# Fitting an antibody to the helical face of UPF0235 protein AMJ37_00780

This site mixes leucines with acidic and basic side chains on a largely helical surface. A binder has to cover the nonpolar parts without stripping water from charges it cannot pair. The target is UPF0235 protein AMJ37_00780 from Chloroflexota, and the binder is an antibody Fv.

Target sequence: MIERHANITVQVQPNARHSQALGFEDGILHVKIAAPPVKGKANRELVKFLSQLLGVSKGSITIERGLTGRRKVIAIAGLDRDQIIECIKRLGA

Starting design: VH: QVQLQQWGAGLLKPSETLSLTCAVYGGSISSGFWSWIRQPPGKGLEWIGEINQGGIPNYNPSLKSRVTMSVDTSKNQFSLKVSSVTAADTAVYFCARREPANPLGDVWGKGTTVTVSS VL: QSVLTQPPSASGTPGQRVSISCSGSSSLIGDNTVWWYQQLPGTAPKLLIFLNNRRPSGVPDRFSGSKSGTSASLAISGLRSEDEADYYCAAIDYSLKAVVFGTGTKVTVL

Residues are numbered sequentially along each chain, not by an antibody convention. The structures are all modeled, so read every effect on binding as a prediction rather than a measurement. Each variant is built on the working design, the best one so far.

## 1. Light-chain R54Y

The light-chain R54Y mutant is predicted to bind less avidly than the starting design. This CDR-L2 substitution trades a positive charge for an aromatic ring, but neither antibody settles reliably on the target, so no contact explains the loss. The starting sequence remains the working design.

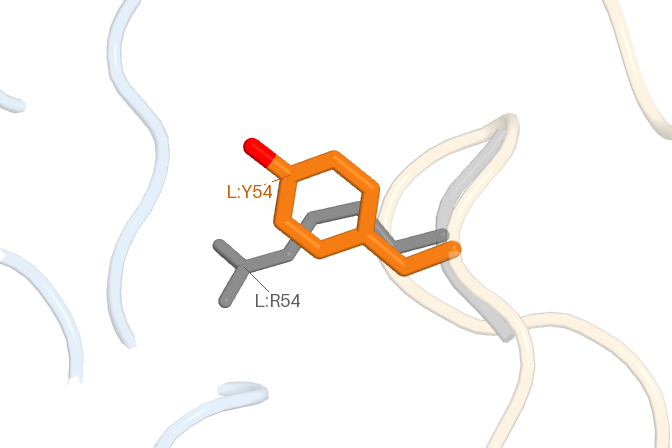
Light-chain R54Y, with the old binder overlaid on the new pose, the old side chain gray and the new one orange; target residues, blue in close-ups, are too distant to appear. Throughout, dashed lines are the polar contacts of just the one model drawn; the text goes by what most predictions agree on, which may be fewer bonds.

## 2. Light-chain L51P

Our model suggests that light-chain L51P hinders recognition of the target. Again, neither complex is defined well enough to read contacts from. Proline removes a backbone NH and restricts the chain, which may distort CDR-L2. The leucine stays.

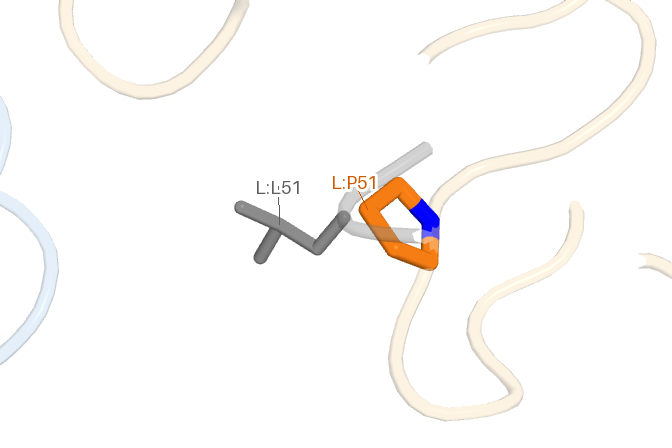
Light-chain L51P, with the old binder overlaid on the new pose and no target residue near enough to draw.

## 3. Heavy-chain E99F with light-chain D31S and T33S

With heavy-chain E99F and light-chain D31S and T33S, the binder is predicted to outperform the working design. A defined complex now emerges, in which heavy-chain F99 in CDR-H3 lies against target L54 and G55. In CDR-L1, light-chain S31 only grazes target K89, and light-chain S33 brushes target E86.

A phenyl ring plausibly suits a leucine surface better than a carboxylate, which is costly to bury. The substitutions arrive together, though, so none can take the credit alone. All three enter the working design.

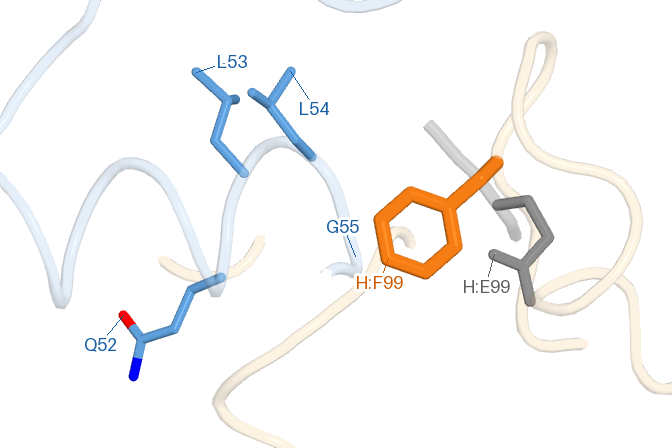
Heavy-chain E99F beside target Q52, L53, L54 and G55, with the old binder overlaid on the new pose.

## 4. Light-chain R54L

Predicted binding after light-chain R54L is far worse than that of the working design. The arginine forms salt bridges with target D80 and D82, while the leucine variant has no dependable placement. Leucine can offer these carboxylates neither charge nor side-chain hydrogen bonds, so the pairing looks like an anchor. We keep the arginine.

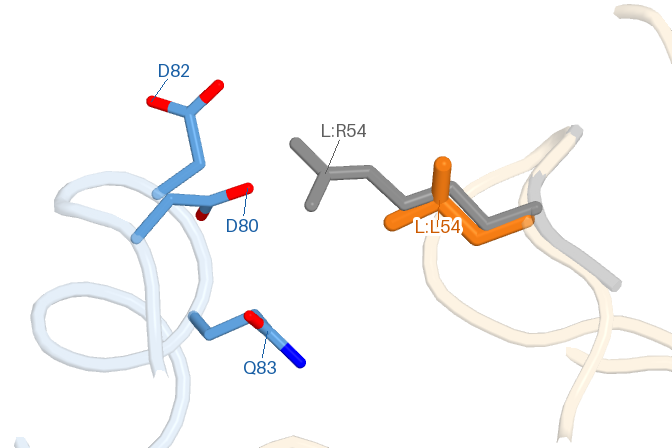
Light-chain R54L near target D80, D82 and Q83, with the variant overlaid on the earlier design's pose.

## 5. Heavy-chain P100R

The heavy-chain P100R mutant is expected to bind much less avidly than the working design. This CDR-H3 proline rests against target R90, and once it is replaced the docking becomes uncertain. Arginine may bring bulk and positive charge too near target R90, or the loop may miss the stiffness of proline. The substitution is dropped.

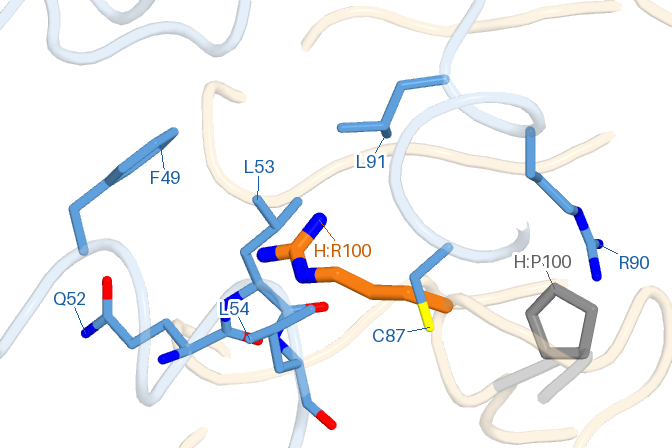
Heavy-chain P100R among target F49, L53, L54, C87, R90 and L91, with the variant overlaid on the earlier design's pose.

## 6. Light-chain L51Y

Our model suggests that light-chain L51Y severely hinders recognition. The leucine fits against Q83 and E86 on a target helix, whereas the tyrosine variant gives no trustworthy complex. The larger ring probably crowds that spot. Since proline also fared worse, albeit in the starting design, the shape of leucine may matter here, and it is retained.

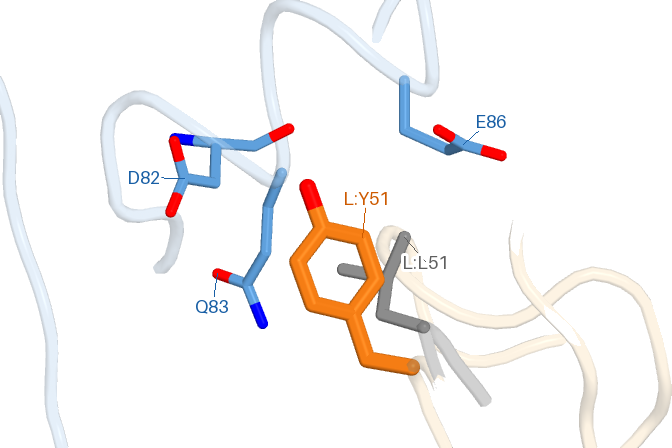
Light-chain L51Y beside target D82, Q83 and E86.

## 7. Heavy-chain R98L

With heavy-chain R98L, the binder is computed to outperform the working design. The original CDR-H3 arginine sits close to target R90, positive against positive. Leucine removes that charge, and its backbone hydrogen-bonds to the same target residue, so relief of repulsion is a likely explanation.

The surrounding interface also shifts. Heavy-chain Q53 now meets target L91, light-chain K97 reaches target A93, and heavy-chain A101 trades packing against target Q83 for C87. Heavy-chain P100 leaves target R90, and heavy-chain S31 loses its hydrogen bond to the backbone of target Q52. This variant becomes the working design.

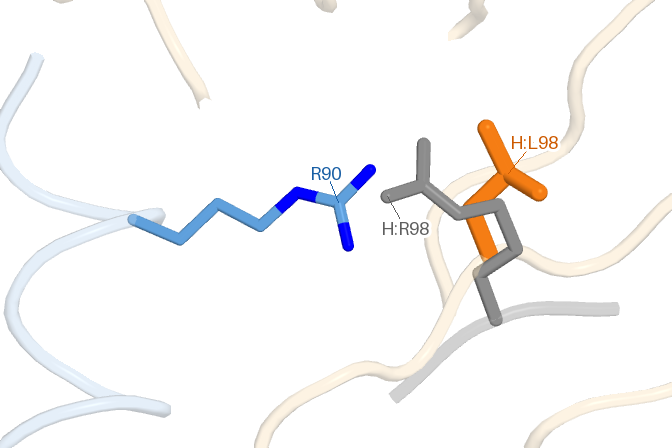
Heavy-chain R98L beside target R90.

## 8. Heavy-chain N102M

Modeled binding after heavy-chain N102M is worse than that of the working design. This CDR-H3 asparagine hydrogen-bonds to the backbone of target L54 and G55 and leans on target L79. Methionine touches target L54, L79 and C87 but loses the hydrogen bonds, and heavy-chain A101 loses contact with target C87. The added nonpolar surface apparently cannot repay the loss of a well-placed amide, so asparagine stays.

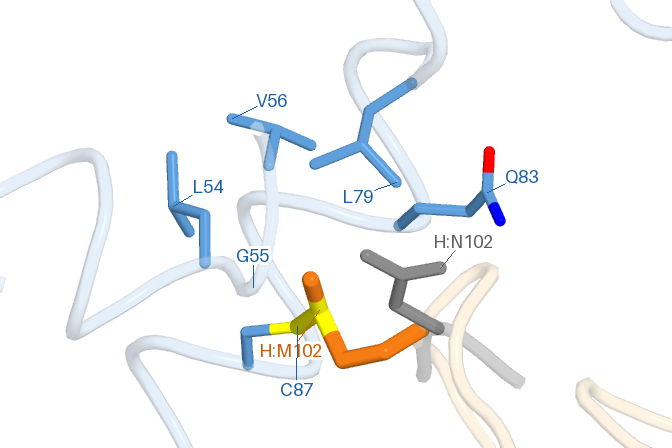
Heavy-chain N102M among target L54, G55, V56, L79, Q83 and C87.

## 9. Heavy-chain N52L

The heavy-chain N52L mutant is predicted to bind about as well as the working design. Neither residue at this CDR-H2 position holds a persistent contact with the target, which probably explains the indifference. The working design keeps its asparagine.

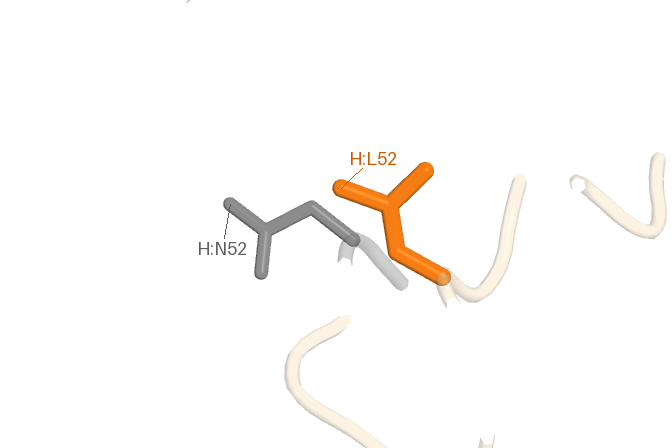
Heavy-chain N52L, with no target residue near enough to draw.

## 10. Heavy-chain Q53I and N102F with light-chain Y94D

Our model suggests that heavy-chain Q53I and N102F, combined with light-chain Y94D, greatly impair recognition. Beforehand, heavy-chain Q53 in CDR-H2 hydrogen-bonds to the backbone of target A21 and touches target L91. Heavy-chain N102 holds the backbone of target L54 and G55, and light-chain Y94 in CDR-L3 lies against target K89.

The variant cannot be placed with confidence. Both heavy-chain substitutions remove hydrogen-bonding amides, and the light-chain one removes a broad ring. Any of these could be responsible, and none is kept.

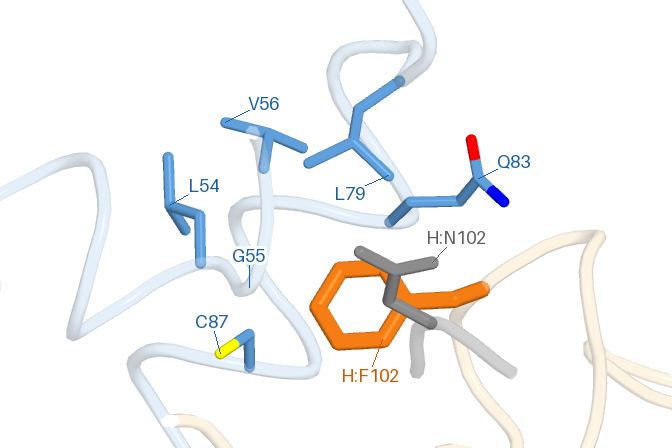
Heavy-chain N102F among target L54, G55, V56, L79, Q83 and C87.

## 11. Heavy-chain A101V

With heavy-chain A101V, the binder is expected to underperform the working design. This CDR-H3 alanine nestles against target E86 and C87, and its backbone hydrogen-bonds to target Q83. Valine preserves that bond and the C87 contact and adds packing with target L54, L79 and Q83, but leaves E86.

The contacts do not readily explain the loss, though a branched side chain might strain the loop. Alanine is retained.

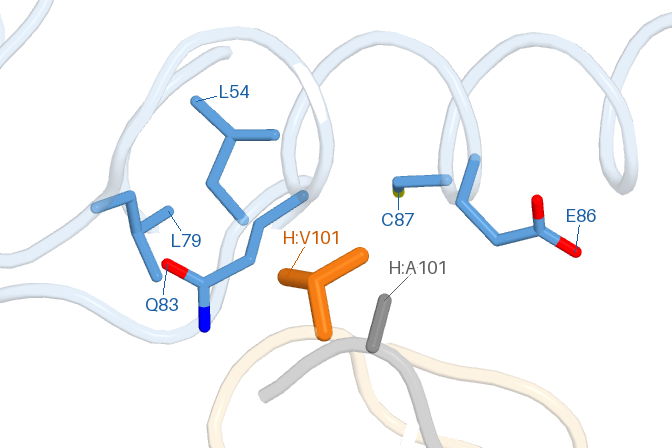
Heavy-chain A101V among target L54, L79, Q83, E86 and C87.

## 12. Heavy-chain R97T with light-chain R54Q and Y94P

After heavy-chain R97T and light-chain R54Q and Y94P, predicted binding is far worse than that of the working design. Heavy-chain R97 in CDR-H3 ordinarily hydrogen-bonds to the backbone of target Q52. Light-chain R54 pairs with target D80 and D82 despite the nearby charge of target R4, and light-chain Y94 contacts target K89.

No convincing complex survives the substitutions. Neutral glutamine cannot form the salt bridges, echoing light-chain R54L, but the shorter threonine or the proline could also contribute. The working design is unchanged.

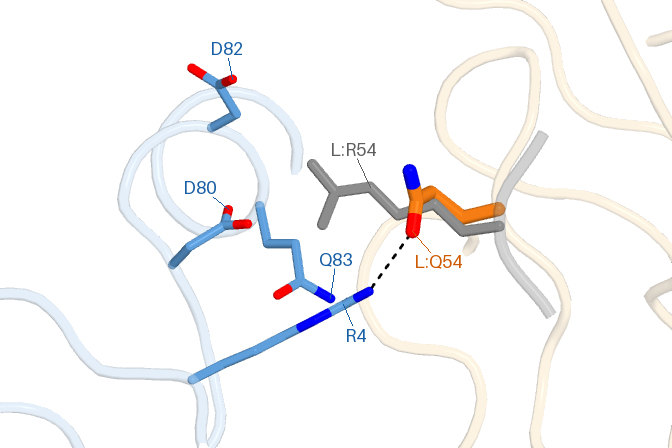
Light-chain R54Q near target R4, D80, D82 and Q83.

## 13. Heavy-chain G32P

The heavy-chain G32P mutant is predicted to bind far more avidly than the working design. This CDR-H1 glycine has no lasting contact, whereas the proline ring sits against target L53 and L91. Heavy-chain S28 also reaches target Q52, and heavy-chain N52 and R97 gain hydrogen bonds to the backbone of target L91 and L53, respectively.

Proline probably both covers a nonpolar patch and stiffens the loop in a useful shape. It is carried forward. Heavy-chain N52 now has a partner, so its earlier tolerance of leucine may no longer hold.

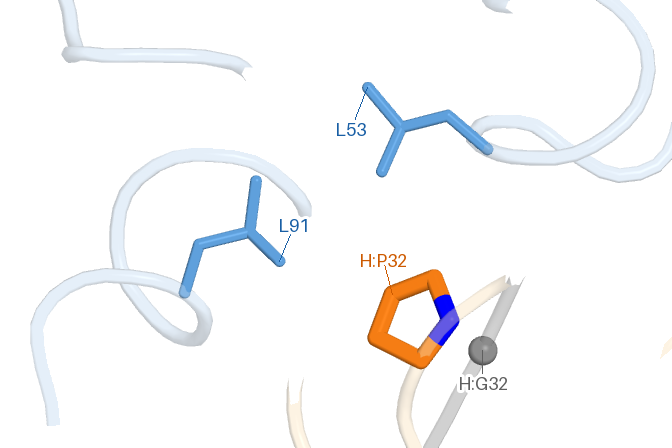
Heavy-chain G32P beside target L53 and L91.

## 14. Heavy-chain F33R

Our model suggests that heavy-chain F33R strongly hinders recognition. This CDR-H1 phenylalanine covers target R90 and L91. Arginine gives up that packing and places a positive charge beside target R90, apparently recreating the kind of repulsion that heavy-chain R98L removed.

Heavy-chain S28 and S31 also slip off target Q52, and heavy-chain N52 loses its bond to target L91. We keep the phenylalanine.

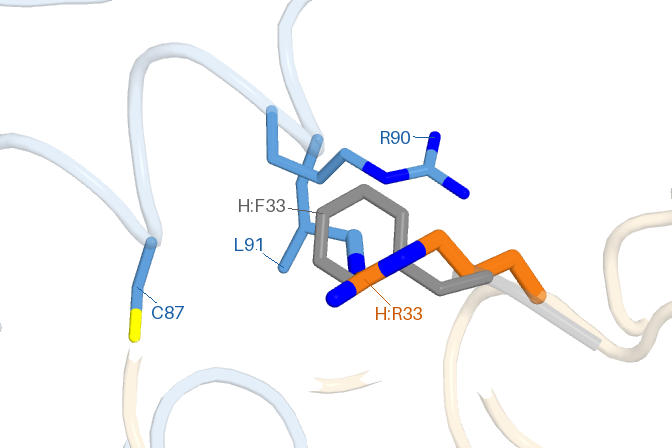
Heavy-chain F33R beside target C87, R90 and L91.

## 15. Light-chain N32D, R54K and Y94L

With light-chain N32D, R54K and Y94L, the binder is predicted to fall far short of the working design. In CDR-L1, aspartate turns a hydrogen bond with target K89 into a salt bridge, but lies near the like charge of target E86. Lysine avoids target R4, yet pairs only with target D80, giving up D82. Leucine touches only target A93, where tyrosine also spanned K89 and R90.

Heavy-chain S31 gains a hydrogen bond to the backbone of target Q52, while heavy-chain N52 loses its bond to target L91. The losses seem to outweigh the gains, though we cannot divide the effect among the substitutions. None is adopted.

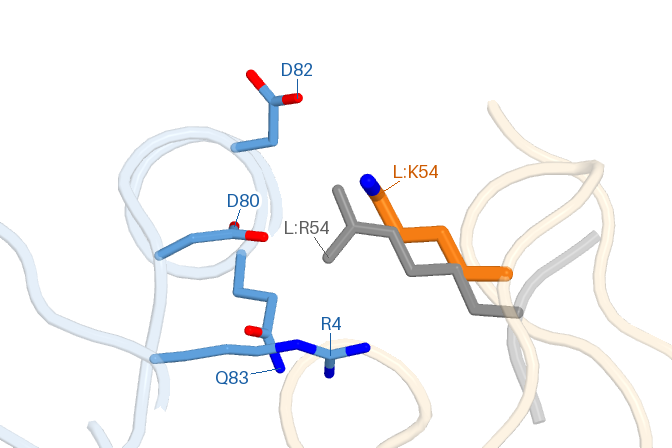
Light-chain R54K near target R4, D80, D82 and Q83.

## The final design and what the target wants

The best design is variant 13, which carries heavy-chain G32P, R98L and E99F with light-chain D31S and T33S. It is predicted to bind far better than the starting design, through a confidently modeled interface.

Final design: VH: QVQLQQWGAGLLKPSETLSLTCAVYGGSISSPFWSWIRQPPGKGLEWIGEINQGGIPNYNPSLKSRVTMSVDTSKNQFSLKVSSVTAADTAVYFCARLFPANPLGDVWGKGTTVTVSS VL: QSVLTQPPSASGTPGQRVSISCSGSSSLIGSNSVWWYQQLPGTAPKLLIFLNNRRPSGVPDRFSGSKSGTSASLAISGLRSEDEADYYCAAIDYSLKAVVFGTGTKVTVL

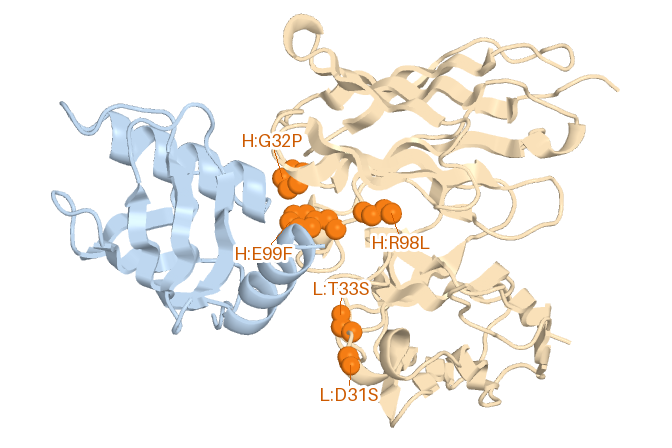
The whole final complex, with the target pale blue, the binder pale orange and the side chains that differ from the start as orange spheres.

The predictions favor nonpolar rings over the target's leucines: heavy-chain P32 on target L53 and L91, heavy-chain F33 on target R90 and L91, and heavy-chain F99, never tested alone, on target L54 and C87. Target R90 pairs with heavy-chain E50 and is flanked by light-chain I92 and Y94. Positive charge near it is disfavored, with arginine the poorer choice at heavy-chain positions 33, 98 and 100.

Around this core, the models favor polar side chains that hydrogen-bond to the target backbone, most clearly heavy-chain N102, with heavy-chain N52, Q53 and R97 making similar bonds. On the light chain, they favor arginine at position 54 to span target D80 and D82, and leucine at position 51 against target Q83 and E86. They disfavor neutralizing that arginine, exchanging the heavy-chain N102 amide for a nonpolar group, and adding bulk at light-chain L51 or heavy-chain A101.